Biochemist: The target is a DUF4186 domain-containing protein from Bacillota, possibly just one domain of it.

Target sequence: MPKKYMKDFENQQWDSSAIDGVILDLSNMEKVCTYEQIIDLYAYCLVHELSFHIQSLPAQLIKDKKLWNIPEEKRKEQAQRAQLELVFPIERSFSTWNDLKQSAFRSSFHLNKKLIAYARKKGMETLMAHALLLLEPRLFVPVLKNDGKQTPMKGHPVFVAQHATATCCRGCLEKWHHVPKERKLTAKEKQEVLMLQKEWIEKELERI

Starting nanobody, numbered sequentially like the target: EVQLVESGGGLVQAGGSLRLSCVASGILFFDFNNAWYRQPPGNERDWVATITFDLPDYADSVKGRFTVSRDNAKNTLYLQMNSLEPEDTATYYCWDWFYDIWGQGTLVTVSS

A model of the two together, with the target as the first chain:
Amino acid sequence: MPKKYMKDFENQQWDSSAIDGVILDLSNMEKVCTYEQIIDLYAYCLVHELSFHIQSLPAQLIKDKKLWNIPEEKRKEQAQRAQLELVFPIERSFSTWNDLKQSAFRSSFHLNKKLIAYARKKGMETLMAHALLLLEPRLFVPVLKNDGKQTPMKGHPVFVAQHATATCCRGCLEKWHHVPKERKLTAKEKQEVLMLQKEWIEKELERI
Amino acid sequence: EVQLVESGGGLVQAGGSLRLSCVASGILFFDFNNAWYRQPPGNERDWVATITFDLPDYADSVKGRFTVSRDNAKNTLYLQMNSLEPEDTATYYCWDWFYDIWGQGTLVTVSS
């Protein structure tokens, strides 16, 4: 069966069962694109198990409320450097729930009633968009000062999920998931982090 | 340069209200984890309130009396403090999780 792909932000209300993935090509986008638009689509694809690839960035991108003008010759290269690829199916290499359950510390984390209500209200797509935004400036950088102390213990479902899944710091990623410190995560490693947090939150929501 | 500046502190009678503001420059407050802390005279800095995206959380001592909010369009974090008690007397500090930076503080004095 030929794979079906979407080429831009069209079909925002499409049936996810009708496509296999998204190839985002923003080279002809006339309007200014925001990074949050890309993240929202990435999060949608993650939750619905759709492959995701950015073929080209737009001429103008707003990221961190700053306007970036991206020269035509760099738009494909900068898309690749963003490392926002999703591949489904994925061969998982991170520690499993059976491995993580053996830690009393990791097993002690749960969503309280307030966080459960929040997660149900927002839905998993929004939570995964939140996760990517929270993790990019911290976990997903190659060097993080004060590693091991930067993830709160409470205050958002993603923070609790980070601790429960040993995706809270670069030290934990190395020990539990074999992601070396002091290099950028690969797109696959970012995908596995987010999938592990998503799956943990889903299990917590099913507990009651 | 990245900077947080608190304002709105002052002297108020018990039972009164104050609204603290924290304006960021050199960074943007959008959908980050931001918090208010306070340091009573001669004591350690205590957590007061946090907001992560649109989800607030509070220390037990201020629940129901204080409200944290953030206005991303104005790049400002707020703390609305109602039903103030003398025990609320402290220097209040704004904190940004992303940059791990603090403001200079604003003094709140609640007289009995």
């Amino acid at each position: 069966m030929p794979k079906k792909y979407m080429k831009d932000f069209e079909n925002q209300q499409w049936d996810s069962s009708a496509i296999d993935g998204v190839i985002l090509d923003l080279s002809n986008m006339e309007k200014v694109c925001t990074y949050e638009q890309i993240i929202d689509l990435y999060a949608y694809c993650l939750v619905h198990e759709l492959s995701f690839h950015i073929q080209s960035l737009p001429a103008q991108l707003i990221k961190d409320k700053k306007l970036w003008n991206i020269p035509e010759e760099k738009r494909k290269e900068q898309a690749q450097r963003a490392q926002l690829e999703l591949v489904f199916p994925i061969e998982r290499s991170f520690s499993t729930w059976n491995d993580l359950k053996q830690s009393a510390f990791r097993s002690s984390f749960h969503l309280n009633k307030k966080l459960i209500a929040y997660a149900r209200k927002k839905g998993m797509e929004t939570l995964m968009a939140h996760a990517l935004l929270l993790l990019e400036p911290r976990l997903f950088v190659p060097v993080l000062k004060n590693d091991g102390k930067q993830t709160p213990m409470k205050g958002h479902p993603v923070f609790v999920a980070q601790h429960a899944t040993a995706t809270c710091c670069r030290g934990c990623l190395e020990k539990w998931h074999h992601v070396p410190k002091e290099r950028k995560l690969t797109a696959k490693e970012k995908q596995e982090v987010l999938m592990l947090q998503k799956e943990w939150i889903e299990k917590e929501l099913e507990r009651i | 340069e990245v900077q947080l500046v608190e304002s709105g502190g002052g002297l108020v009678q018990a039972g009164g209200s104050l609204r603290l503001s924290c304006v960021a420059s050199g960074i943007l407050f959008f959908d980050f984890n931001n918090a208010w802390y306070r340091q009573p005279p001669g004591n350690e800095r205590d957590w007061v309130a946090t907001i992560t995206f649109d989800l607030p959380d509070y220390a037990d001592s201020v629940k129901g009396r204080f409200t944290v909010s953030r206005d991303n369009a104005k790049n400002t974090l707020y703390l609305q403090m109602n039903s103030l008690e003398p025990e609320d007397t402290a220097t209040y500090y704004c904190w940004d999780w992303f940059y791990d930076i603090w403001g200079q503080g604003t003094l709140v004095t609640v007289s009995s």

Structural biologist: Every structure here is computed, and every verdict on binding comes from those predictions rather than from measurement.

Biochemist: The first trial pairs p.Phe53Lys with p.Asp54Glu in the binder's CDR2. Phe53 rests against target His130, Leu133, Leu134 and His156; Asp54 hydrogen-bonds to target Tyr118 and forms a salt bridge with Lys122. Stronger binder, weaker binder or no change?

Structural biologist: A much weaker predicted binder, with no reliable pose. Lysine may suit that largely nonpolar patch poorly, or glutamate may overreach.

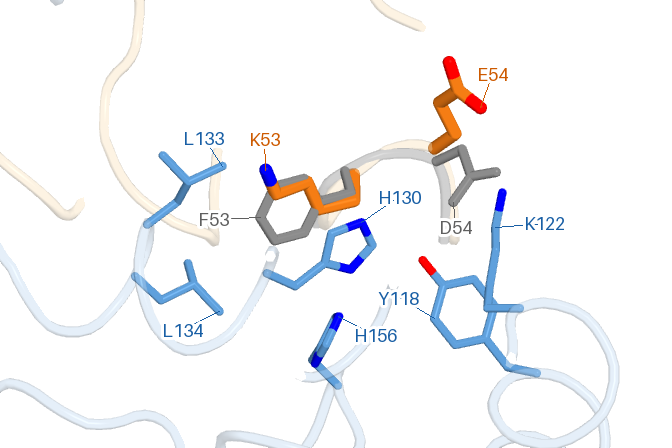
p.Phe53Lys and p.Asp54Glu, overlaid on the earlier pose near target Tyr118, Lys122 and Leu133, with old side chains gray, new ones orange and target residues blue. Here and below, any dashes link polar atoms that lie close in one sampled model; only those that persist from model to model count as bonds in the text.

Biochemist: Next is p.Phe32Leu in CDR1, where phenylalanine makes no consistent target contact. Does binding go up, down or stay flat?

Structural biologist: Up, in the prediction, making this the current lead. Leu32 meets target Leu133, so a smaller nonpolar side chain probably fits this helix better.

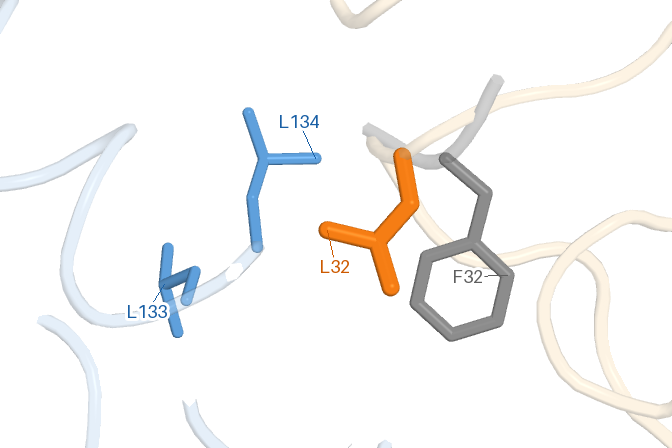
p.Phe32Leu beside target Leu133 and Leu134.

Biochemist: Now p.Phe30Tyr with p.Asp57Pro. In the current lead, Phe30 has no stable partner, while Asp57 forms a salt bridge with target Lys114. Does binding rise?

Structural biologist: No, predicted binding falls steeply, and the pose is uncertain. Proline removes a charge and constrains the backbone, but tyrosine could share the blame.

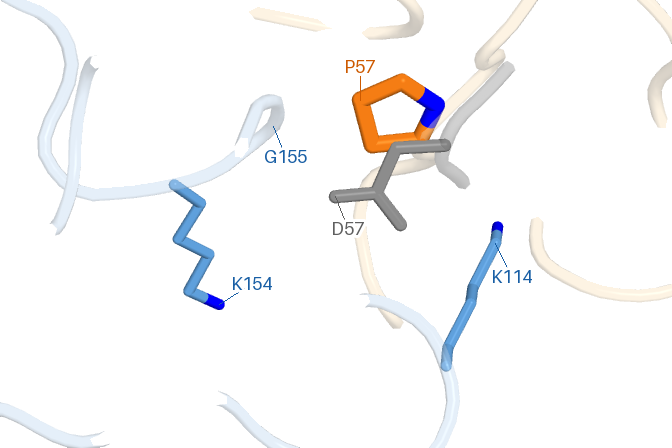
p.Asp57Pro near target Lys114, Lys154 and Gly155.

Biochemist: In CDR3, Phe98 lies against target Pro137. Is p.Phe98Lys stronger, weaker or unchanged?

Structural biologist: Stronger, as modelled, and it becomes the current lead. Lys98 keeps the Pro137 contact and adds a salt bridge to target Asp64, the likely benefit. Binder Trp97 also gains a hydrogen bond to the backbone of target Leu134.

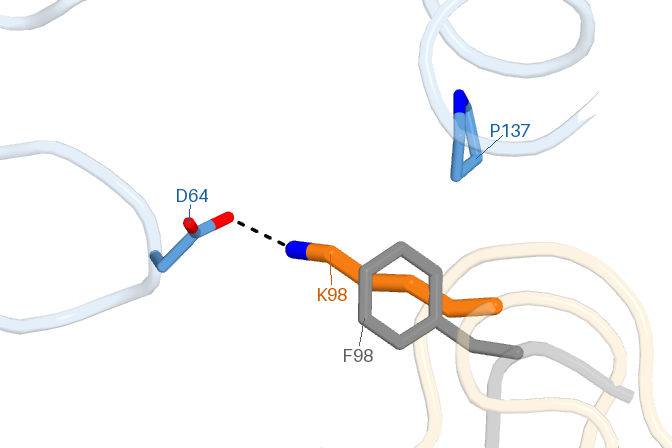
p.Phe98Lys beside target Asp64 and Pro137.

Biochemist: Binder Leu32 touches target Leu133. Up, down or flat for p.Leu32Pro?

Structural biologist: Predicted binding is about flat, so the current lead stays. Pro32 touches target Leu134 instead, and Trp97 loses its new hydrogen bond. Either compact, nonpolar residue seems to serve.

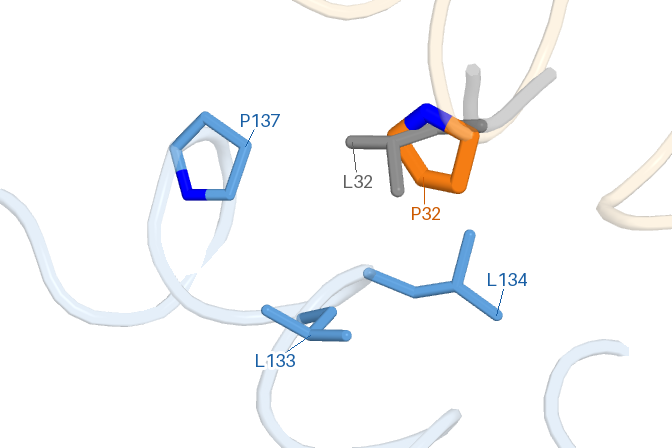
p.Leu32Pro near target Leu133, Leu134 and Pro137.

Biochemist: Binder Asp57 now only grazes target Lys114, Lys154 and Gly155. Does p.Asp57Leu raise binding?

Structural biologist: No, it falls in the prediction, and we keep aspartate. Leucine settles against Lys154, and binder Thr52 gains a hydrogen bond to the Gly155 backbone. Those gains don't explain the drop; perhaps negative charge near the lysines helps even without close contact.

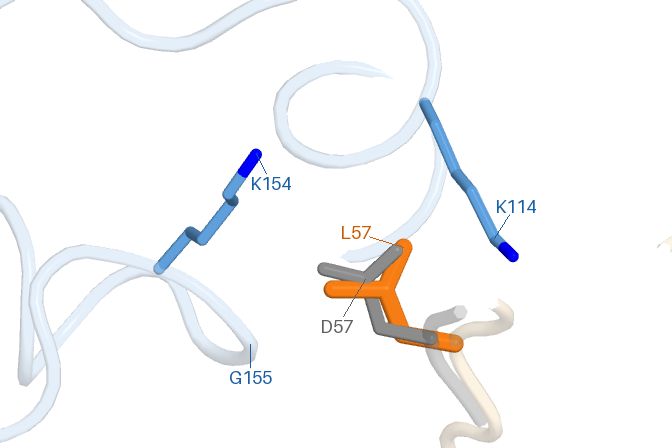
p.Asp57Leu near target Lys114, Lys154 and Gly155.

Biochemist: Take p.Asp54Tyr with p.Lys98Glu. Asp54 engages target Tyr118 and Lys122, and Lys98 engages Asp64 and Pro137. Stronger, weaker or the same?

Structural biologist: Far weaker by prediction, without a trustworthy pose, so neither is kept. Both salt bridges lose their binder charge, and glutamate may repel Asp64.

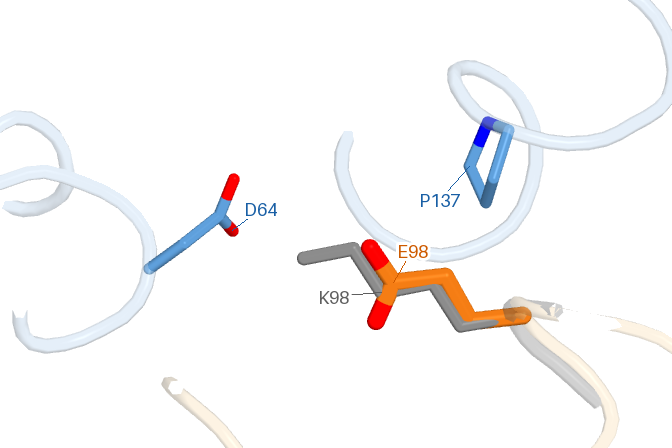
p.Lys98Glu, overlaid on the earlier pose near target Asp64 and Pro137.

Biochemist: What about p.Lys98Leu alone, at that same contact with target Asp64 and Pro137? Up, down or flat?

Structural biologist: Down, as computed, so lysine stays. Leucine still touches Pro137 but cannot form the salt bridge, and several other contacts shift. Like phenylalanine, it offers only nonpolar packing, which suggests the positive charge matters.

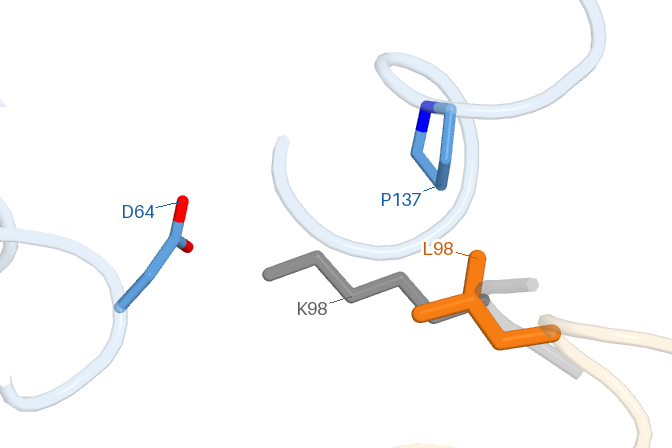
p.Lys98Leu beside target Asp64 and Pro137.

Biochemist: This trial combines p.Phe29Asp and p.Asp54Leu. Phe29, in CDR1, leans on target Lys65, and Asp54 holds Tyr118 and Lys122. Does binding improve?

Structural biologist: No, predicted binding drops sharply, with no dependable pose, and we discard both. Leucine cannot make Asp54's polar bonds, though losing the ring at 29 may hurt too.

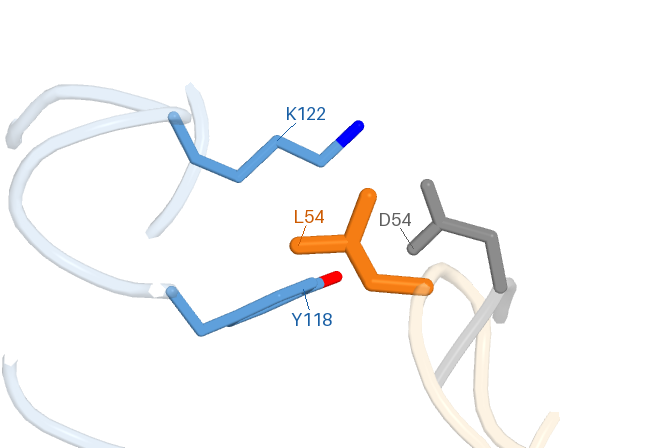
p.Asp54Leu, overlaid on the earlier pose near target Tyr118 and Lys122.

Biochemist: Consider p.Leu55Glu with p.Asp100Asn. Binder Leu55 sits against target Lys114 and Tyr118, while Asp100 forms a salt bridge with target Arg138. Stronger, weaker or no change?

Structural biologist: Much weaker in the model, with the pose unresolved; the current lead stands. One substitution charges a nonpolar contact and the other neutralizes an ion pair, and this trial cannot separate them.

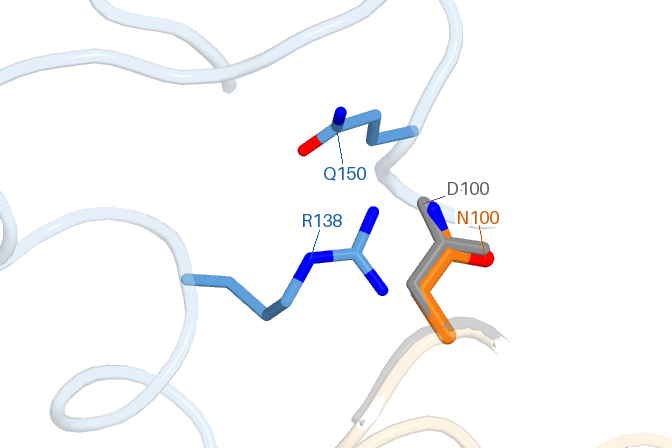
p.Asp100Asn, overlaid on the earlier pose near target Arg138 and Gln150.

Biochemist: Then come p.Asn33Val and p.Phe53Asn. Binder Asn33 touches target Phe159, and Phe53 covers His130, Leu133 and Leu134. Which way does binding go?

Structural biologist: Far down, by prediction, so neither carries forward. Val33 merely brushes Leu134 and Phe159, Asn53 keeps only His130, and binder Trp97 loses its hold on target Thr151 and Pro152. Uncovering the leucines is a plausible cause, but valine may contribute.

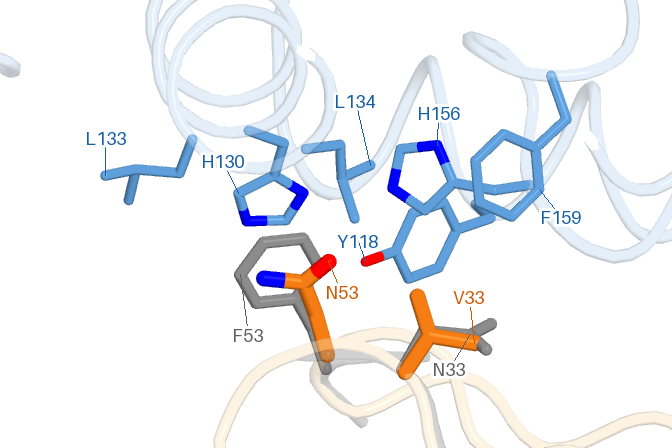
p.Phe53Asn and p.Asn33Val near target His130, Leu133, Leu134 and Phe159.

Biochemist: Suppose p.Phe53Asn comes with p.Asp54Phe, altering both that leucine contact and the bonds to target Tyr118 and Lys122. Does binding rise?

Structural biologist: No, computed binding falls heavily, and no convincing pose emerges, so both are dropped. A polar residue probably ends up facing leucines, and a nonpolar ring facing lysine.

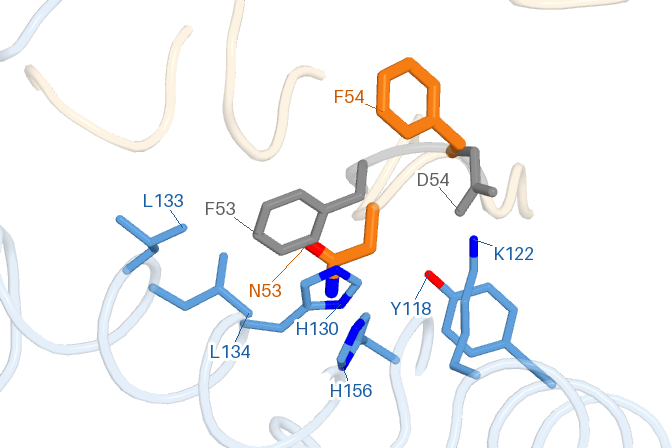
p.Phe53Asn and p.Asp54Phe, overlaid on the earlier pose near target Tyr118, Lys122, Leu133 and Leu134.

Biochemist: Back at the binder's contact with target Lys65, is p.Phe29Tyr stronger, weaker or unchanged?

Structural biologist: Essentially no predicted change, so phenylalanine remains. Tyrosine keeps Lys65 and also reaches target Asp64. The ring seems to suffice, with the hydroxyl adding little.

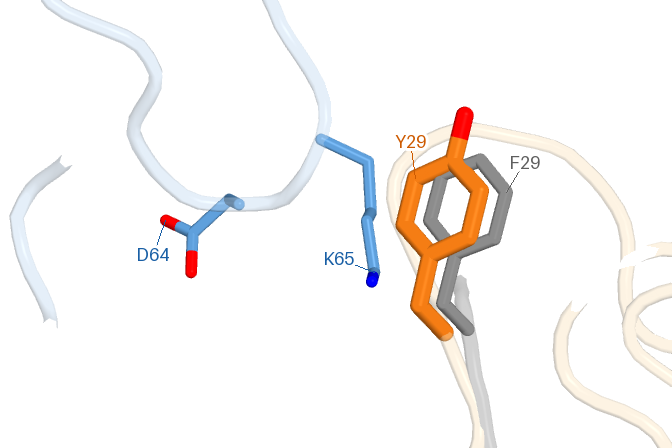
p.Phe29Tyr beside target Asp64 and Lys65.

Biochemist: Now p.Asn33Ala with p.Pro56Asp. Asn33 touches target Phe159, and Pro56 makes a backbone hydrogen bond to target Lys114. Up, down or flat?

Structural biologist: Predicted binding goes up, and the pair enters the current lead. Both contacts persist, binder Leu55 trades target Lys114 for His156, and Asp100 reaches target Gln150. Alanine may fit more easily, or aspartate may complement nearby lysines; neither can take sole credit.

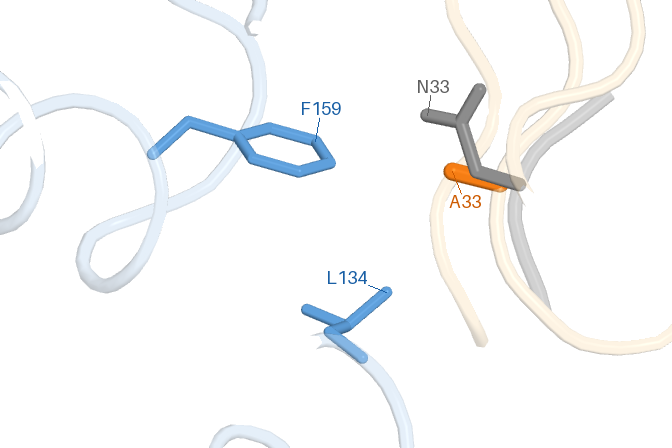
p.Asn33Ala near target Leu134 and Phe159.

Biochemist: Binder Asp100 thus touches target Gln150 and pairs with Arg138. Does p.Asp100Asn alone raise binding?

Structural biologist: No, it stays about flat in the prediction and isn't adopted. Asparagine still touches Arg138 but loses the salt bridge and Gln150. That charge looks dispensable, which points to p.Leu55Glu in the earlier pairing, although the background has since changed.

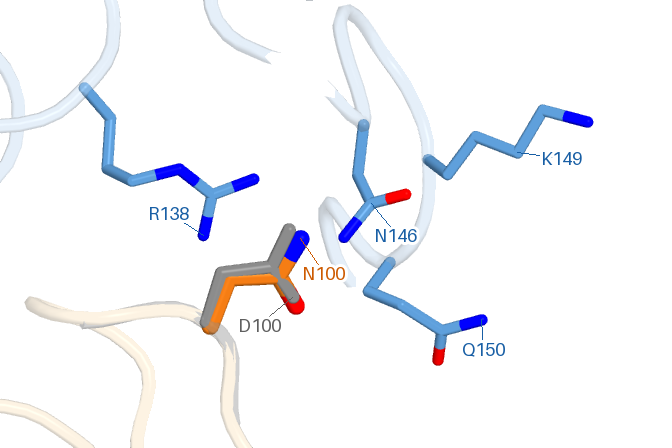
p.Asp100Asn near target Arg138 and Gln150.

Biochemist: Which design is best overall?

Structural biologist: The one carrying p.Phe32Leu, p.Asn33Ala, p.Pro56Asp and p.Phe98Lys. It has a confidently modelled interface and is predicted to bind far better than the start.

Final sequence: EVQLVESGGGLVQAGGSLRLSCVASGILFFDLANAWYRQPPGNERDWVATITFDLDDYADSVKGRFTVSRDNAKNTLYLQMNSLEPEDTATYYCWDWKYDIWGQGTLVTVSS

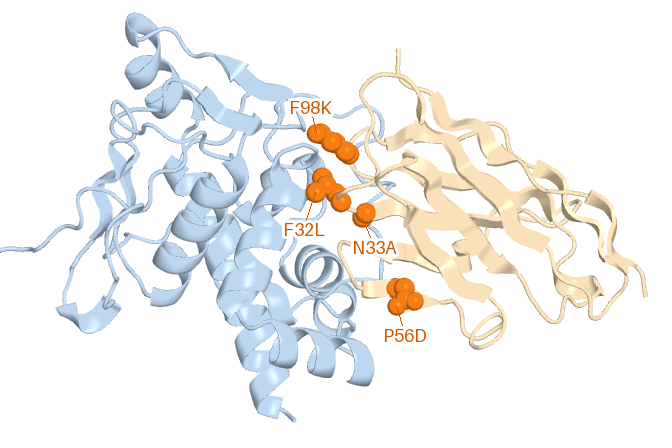
The final complex, with the target pale blue, the binder pale orange and side chains that differ from the start as orange spheres.

Biochemist: So what does this target want from a binder?

Structural biologist: The predictions favor nonpolar cover for target Leu133, Leu134 and Phe159, supplied by binder Phe53, Trp97, a compact residue at 32 and alanine at 33. Trp97 also makes hydrogen bonds involving backbone, though it is never varied. Binder Leu55 lies against target Tyr118, and either phenylalanine or tyrosine at 29 suits target Lys65.

Around that patch, they favor complementary charges: binder Lys98 for target Asp64, Asp54 for Lys122 and Tyr118, and Asp57 for Lys114, with Asp56 alongside. The charge at 100 appears optional.

They argue against nonpolar replacements at 57 or 98. Replacing Asp54 or putting polar residues at 53 or 55 also looks risky, though that evidence comes only from paired substitutions.